A helical tyrosine, with a tryptophan and several acidic side chains for company, marked out this site on the target, a lipid II isoglutaminyl synthase (glutamine-hydrolyzing) subunit MurT C-terminal domain-containing protein from Actinomycetota.

Target sequence: MSGVDEVAGRYRTVQLGDHSVRMLLAKNPAGWQEALSMVDKHADGVVIAVNGQVPDGEDLSWLWDVRFEHFEETSVVAAGERGTDLAVRLGYAGVEHTLVHDTVRAIESCPPGHVEVVANYTAFLQLNRRIP

Starting 76-residue minibinder: PPSGRFDVEEAARYAARFDPRIARRLREGFARGDFELVAAHLSYLVYLADRRSPEAGRIARQYLRLIRRYAAEVRQ

The predicted pose of the binder on its target:
């Protein structure tokens, strides 16, 4: 199997400049809850990245069913092609965040150190192709 | 709507029936010309409206379609 498909708990860790990045795949509401629960609470940043080529606002219902944890000491960045929708969701959840659509730049905008990336499948693949 | 054009006050009044924060955000986003943001808030309205009834969901989607058309017209 290629390394990232349906495997729960599969992580990819890579160094990107001053950031040690751990990438977590989330595919559905249960997968998002699981991935978010695995986020290192001592991380310097969390990037949540959502891509989607289908311009269908109705298909984002999974965003509204996911409970986003409040990360008190961690920078949260909404990213991806659908980053605006995600930022809106985080806003209604009361989660402080910034919006940086380019996921690599989103990672770079975090404080130096450990960055957790939680991404849907297409965002995960796109990021995977752009980093070593 | 009979005009076939997005009316932010009409949409905001409808949205307020579900969550007044949406109404405020629709007005703010539209005033700034940030139609992507307006559409994103309307997507949340669709979510809430679907939970209330199929008819409410249909109406919310109509507003979402109207803002997308409006944005395309403004772009040329």
């Amino acid at each position: 199997m290629s390394g990232v498909d349906e495997v729960a708990g599969r992580y990819r860790t890579v160094q990107l400049g001053d950031h040690s990045v751990r990438m977590l795949l989330a595919k559905n509401p249960a997968g998002w809850q699981e991935a978010l629960s695995m986020v290192d609470k001592h991380a310097d940043g969390v990037v949540i990245a959502v891509n989607g080529q289908v311009p269908d606002g109705e298909d984002l219902s999974w965003l509204w069913d996911v409970r986003f944890e409040h990360f008190e000491e961690t920078s949260v960045v909404a990213a991806g092609e659908r980053g605006t929708d995600l930022a809106v969701r985080l806003g209604y959840a009361g989660v402080e965040h910034t919006l940086v659509h380019d996921t690599v730049r989103a990672i770079e905008s975090c404080p130096p150190g450990h960055v957790e990336v939680v991404a849907n499948y297409t965002a995960f693949l796109q990021l995977n192709r752009r980093i070593p | 709507p009979p005009s076939g054009r997005f009316d932010v006050e009409e949409a905001a009044r409808y949205a307020a029936r579900f969550d007044p924060r949406i109404a405020r955000r629709l007005r703010e986003g539209f005033a700034r010309g940030d139609f992507e943001l307006v559409a994103a808030h309307l997507s949340y309205l669709v979510y809430l409206a679907d939970r209330r009834s199929p008819e409410a969901g249909r109406i919310a989607r109509q507003y979402l379609r109207l803002i997308r058309r409006y944005a395309a017209e403004v772009r040329q």

All structures and binding outcomes here were predicted, with no experiment behind them. The binder's third helix lay across target T84, D85, V88, Y92, W64 and D65, while helix 2 reached target Y92 and helix 4 reached target E58. Each design was made from, and compared with, the best binder so far, called the reference. Mutations were always in the binder.

The first design, E36->K + A40->F, changed helix 3, where E36 had hydrogen-bonded to target T84 and A40 had nestled against target T84, D85 and V88. Predicted binding was reduced. No reliable pose emerged, but either the charge reversal or a ring in alanine's small space could have been responsible.

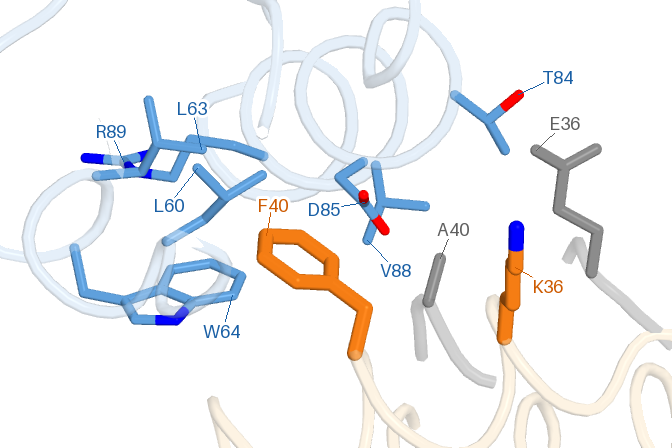
A40->F and E36->K near target T84, D85 and V88, with old side chains gray, new ones orange and target residues blue. Each close-up shows one of several predicted models, with close polar atoms joined by dashes; the text counts only contacts that most of the models share.

R21->N + L37->N + H41->M replaced an arginine lying against target Y92, a leucine grazing target T84 and V88, and a histidine that touched V88 and hydrogen-bonded to Y92. This design was expected to be a much weaker binder. Its placement was uncertain, so lost support around target Y92 was only a plausible cause.

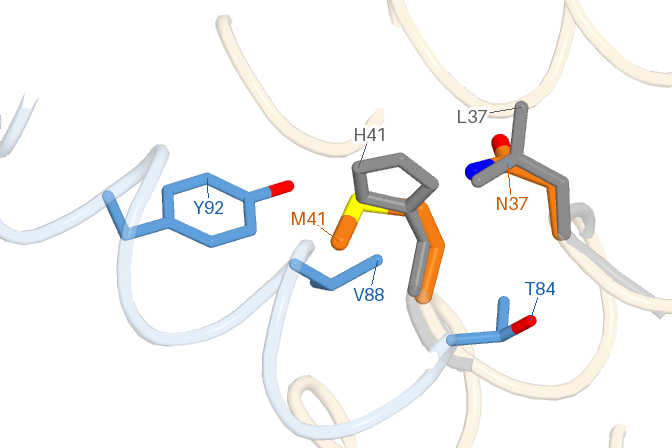
H41->M and L37->N, laid onto the earlier design's pose, beside target T84, V88 and Y92.

In E36->H + H41->V + Y44->R, the hydrogen-bond partners of target T84 and Y92 changed along with Y44, whose ring had bridged target W64 and Y92. The combination was predicted to be deleterious. The complex was too ill-defined to interpret, though valine could not have supplied histidine's hydrogen bond.

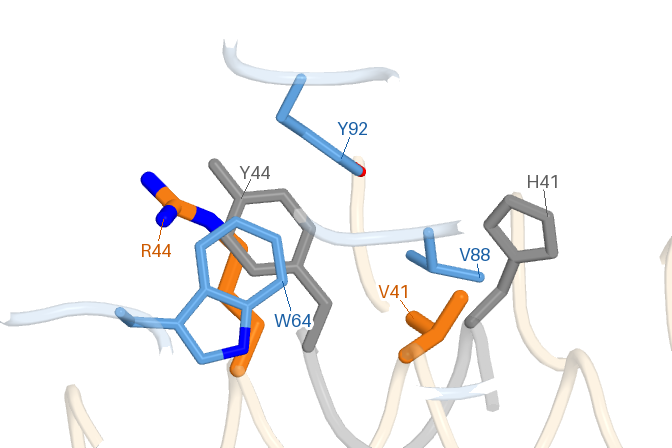
Y44->R and H41->V with target W64, V88 and Y92.

R21->H + Y47->F altered a helix 2 contact with target Y92 and a helix 3 tyrosine that lay against target S61 and W64 and hydrogen-bonded to D65. Predicted binding fell. There was no trustworthy pose, but the missing hydroxyl was a reasonable suspect, since phenylalanine offers a carboxylate no comparable donor.

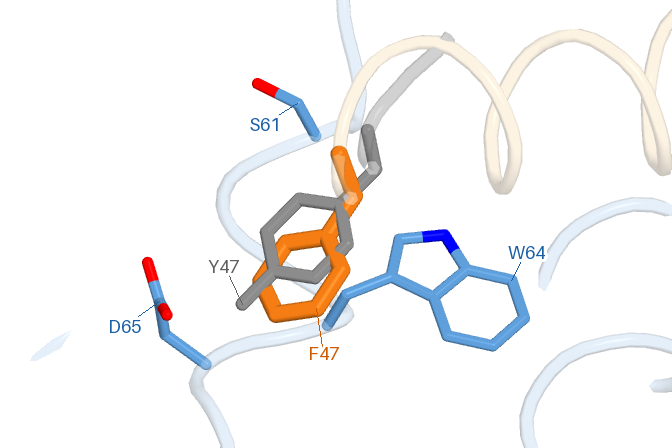
Y47->F beside target S61, W64 and D65.

P1->G + A40->S paired a terminal residue lacking any stable contact with the alanine facing target T84, D85 and V88. The pair was predicted to be neutral and was not kept. Serine stayed against target D85 and V88 and hydrogen-bonded to D85, suggesting room for a small polar group.

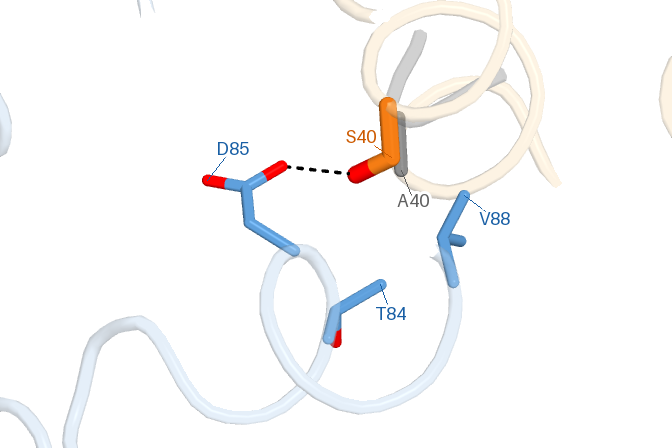
A40->S against target T84, D85 and V88.

S43->R + R65->S changed a helix 3 serine that skimmed target G57, W64 and D85, and a helix 4 arginine that brushed target E58. Predicted binding was greatly improved, and this became the reference. R43 lay against target G57 and formed a salt bridge with D85, despite the nearby positive charge of target R82. S65 made no lasting contact, and A40 eased off target T84. Arginine seemed to suit this acidic patch, but neither mutation was tested alone.

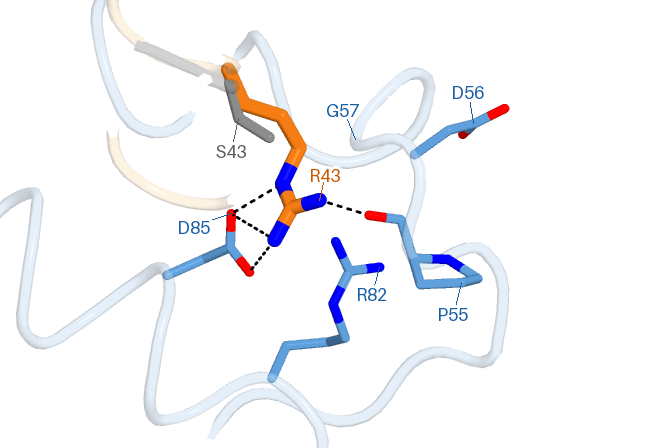
S43->R among target D56, G57, R82 and D85.

Y44->I + R51->S exchanged the ring between target W64 and Y92 and an arginine salt-bridged to target D65. It was predicted to destabilize the complex severely. The binder could not be placed with confidence; losing the flat aromatic surface, the charge pair or both might have mattered.

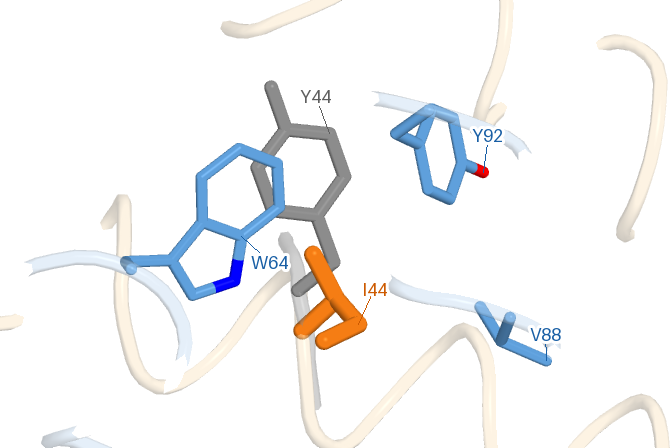
Y44->I with target W64, V88 and Y92.

R25->H + R43->G involved a helix 2 arginine at the fringe of target Y92 and the arginine paired with target D85. Predicted binding was essentially unchanged, and the reference stood. H25 only grazed Y92, G43 made no stable contact, and binder R68 came near target R82. The salt bridge thus appeared dispensable, unless H25 compensated for its loss.

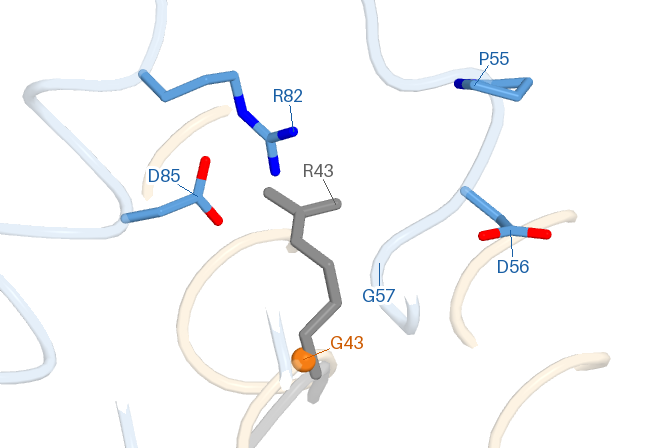
R43->G near target G57, R82 and D85.

Next came L37->H + I67->N, at a leucine lightly touching target T84 and V88 and a helix 4 isoleucine with no steady partner on the target. The design was expected to be a stronger binder, and both mutations were carried forward. H37 settled against target T84, perhaps because a polar ring suited threonine, although an indirect effect of N67 remained possible.

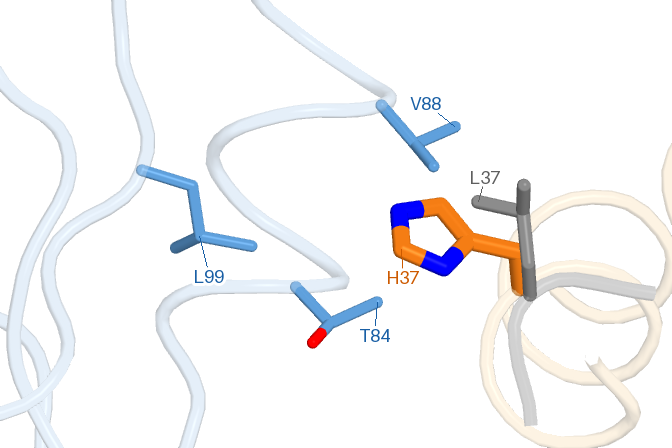
L37->H beside target T84, V88 and L99.

Y44->F + Y47->H changed both tyrosines resting on target W64, the first also touching target Y92 and the second hydrogen-bonding to target D65. Predicted binding was reduced. F44 kept its packing partners, whereas H47 held W64 but lost D65. That pointed to position 47, where histidine was probably too short.

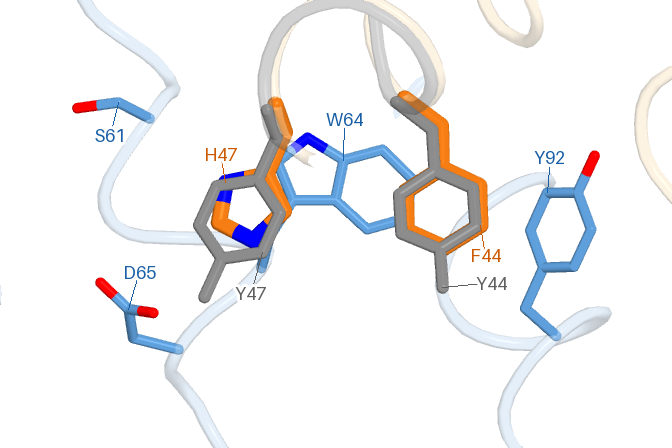
Y47->H and Y44->F with target W64, D65 and Y92.

A40->G + H41->P + Y47->R ran along helix 3, through residues that had covered the target from T84 and V88 to Y92, W64 and D65. The set was predicted to be strongly deleterious. No dependable pose resulted, and adjacent glycine and proline could well have disrupted the helix itself.

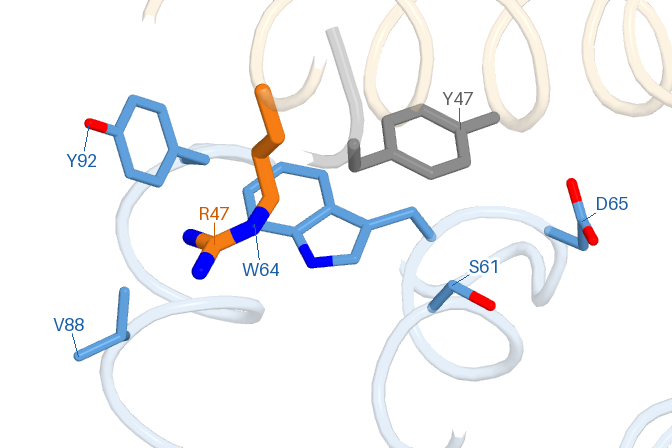
Y47->R near target S61, W64 and D65.

Y44->W + Y47->E again replaced the ring spanning target W64 and Y92 and the hydrogen-bond donor to target D65. Predicted binding dropped sharply. W44 retained both aromatic neighbors and added target R89, but E47 touched only target S61. Glutamate, lacking a ring for W64 and liable to repel D65, seemed the likelier culprit.

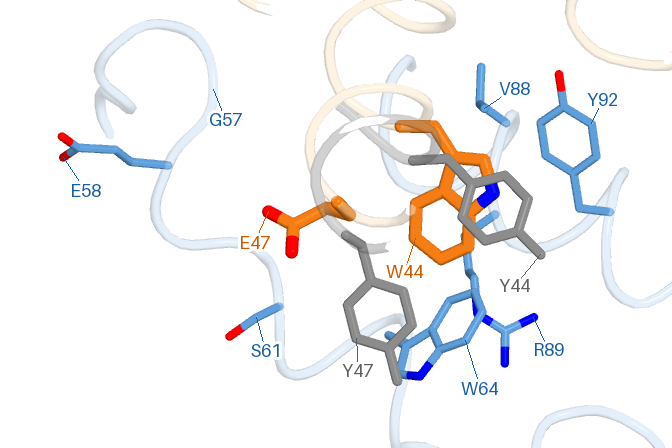
Y44->W and Y47->E among target S61, W64, R89 and Y92.

V46->K + R51->K put lysines in place of a valine without stable target contacts and an arginine that, in this reference, just brushed target D65. The effect was predicted to be neutral, so neither was retained. Neither lysine engaged the target, consistent with peripheral roles.

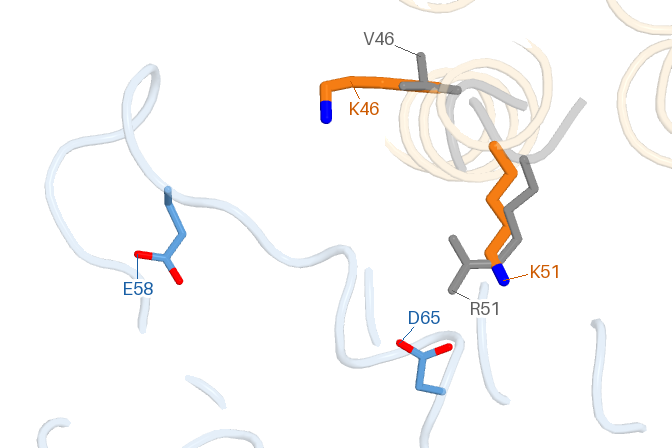
V46->K and R51->K with target E58 and D65.

E36->H + H41->M substituted the residues hydrogen-bonded to target T84 and Y92. A far weaker binder was expected. It had no convincing pose, like the earlier designs carrying either mutation, which suggested that at least one of these polar contacts helped position the helix.

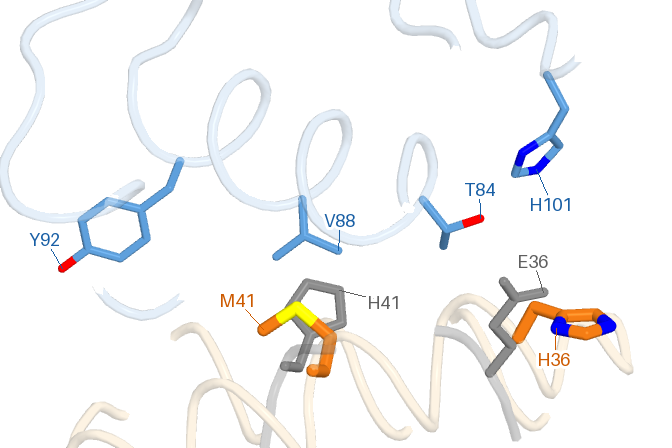
H41->M and E36->H near target T84, V88, Y92 and H101.

E36->L + R43->I placed aliphatic side chains where glutamate had bonded to target T84 and arginine to target D85. This was predicted to destabilize the complex. L36 scarcely reached T84, I43 lay against target D59, and binder R68 approached the like-charged target R82. Hydrocarbon probably matched this polar surface poorly.

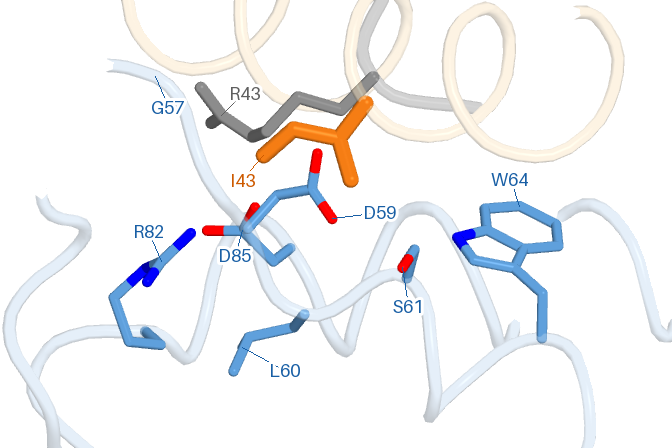
R43->I among target G57, D59, R82 and D85.

In R25->H + G29->N + Q62->R, only R25 had even a glancing contact, with target Y92; the others, on helices 2 and 4, had no consistent ones. The trio was predicted to be beneficial and became the reference. H25 now rested against Y92, while N29 and R62 found no steady partners. Fuller enclosure of the tyrosine may have helped, but H25 had not packed this way alongside G43, so any benefit apparently depended on context.

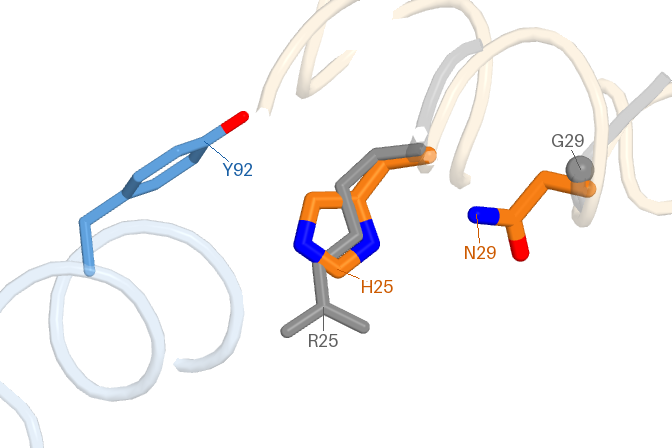
R25->H and G29->N with target Y92.

D19->R + H25->Y + E36->R changed a loop aspartate grazing target Y92, the histidine against that ring, and the glutamate bonded to target T84. Predicted binding was reduced. Y25 still met Y92, R19 did not, and R36 only skimmed target E81, T84 and H101. Binder R43 also left target G57, and R61 lost its salt bridge to target E58. Losing E36 may have loosened the fit more widely.

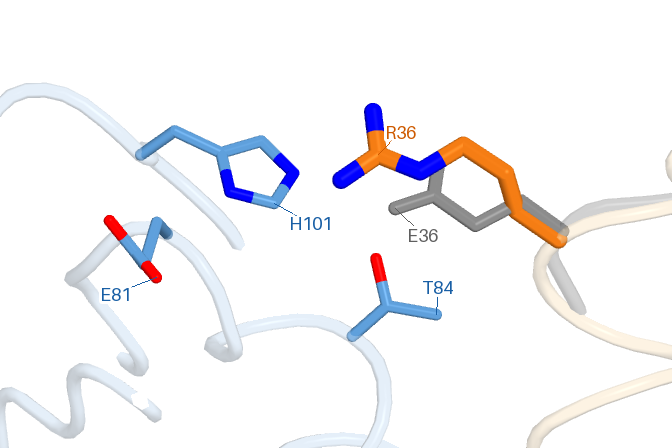
E36->R beside target E81, T84 and H101.

R21->F + H41->W altered two neighbors of target Y92, including its hydrogen-bond partner. The design was expected to bind much more weakly. F21 touched target G91 and Y92, and W41 covered V88 and Y92 without the hydrogen bond. Binder D19 gained a hydrogen bond to Y92, as did E36 to target H101, but binder I22 and H25 came off Y92 and Y47 lost its bond to target D65. The bulky rings had probably disturbed the surrounding fit.

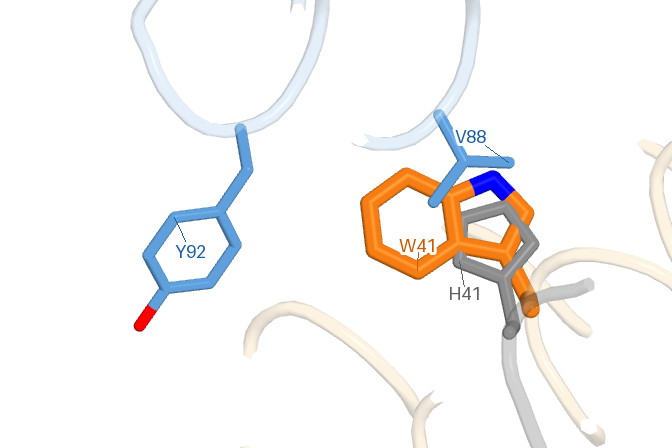
H41->W against target V88 and Y92.

E36->Y + R43->F introduced rings at the polar partners of target T84 and D85. Predicted binding was greatly reduced. Y36 lay on T84 and hydrogen-bonded to target R82 and D85, while F43 made only marginal contacts. Binder A40 lost target T84, and R61 its salt bridge to target E58, so the new bonds apparently could not offset poorer seating.

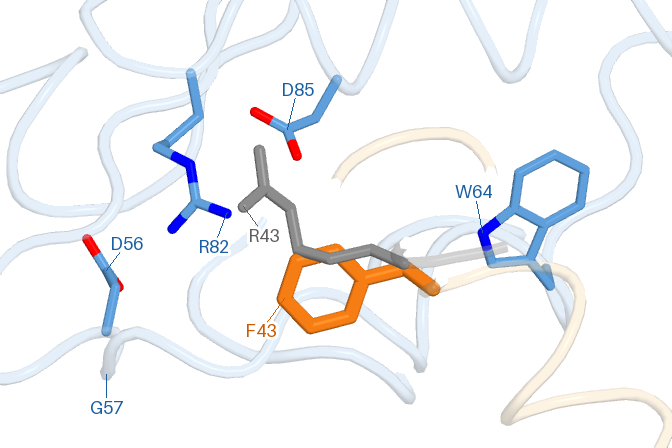
R43->F among target G57, W64, R82 and D85.

The best design overall carried R25->H + G29->N + L37->H + S43->R + Q62->R + R65->S + I67->N. It had a confidently modelled interface and was expected to be a far stronger binder than the start.

Final sequence: PPSGRFDVEEAARYAARFDPRIARHLRENFARGDFEHVAAHLRYLVYLADRRSPEAGRIARRYLSLNRRYAAEVRQ

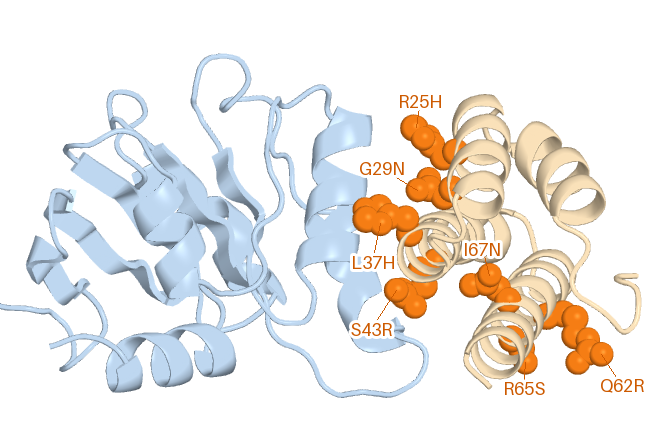
The final complex, with the target pale blue, the binder pale orange and side chains that differ from the start as orange spheres.

The predictions favored an interface carried by helix 3, though combined mutations made each position's role an inference. They preferred glutamate at 36 and histidine at 37 against target T84, a small residue at 40, and histidine at 41 bonded to target Y92. Tyrosine suited both 44, between target W64 and Y92, and 47, where its hydroxyl reached target D65. Arginine at 43 complemented target D85, although glycine was tolerated in one combination. On the flanks, binder R21, I22 and H25 enclosed target Y92, while binder R61 and R68 paired with target E58 and D56. The predictions disfavored designs that replaced E36, H41 or Y47, put bulk at 40 or large hydrophobic residues at 43, removed the ring at 44, or introduced proline into helix 3.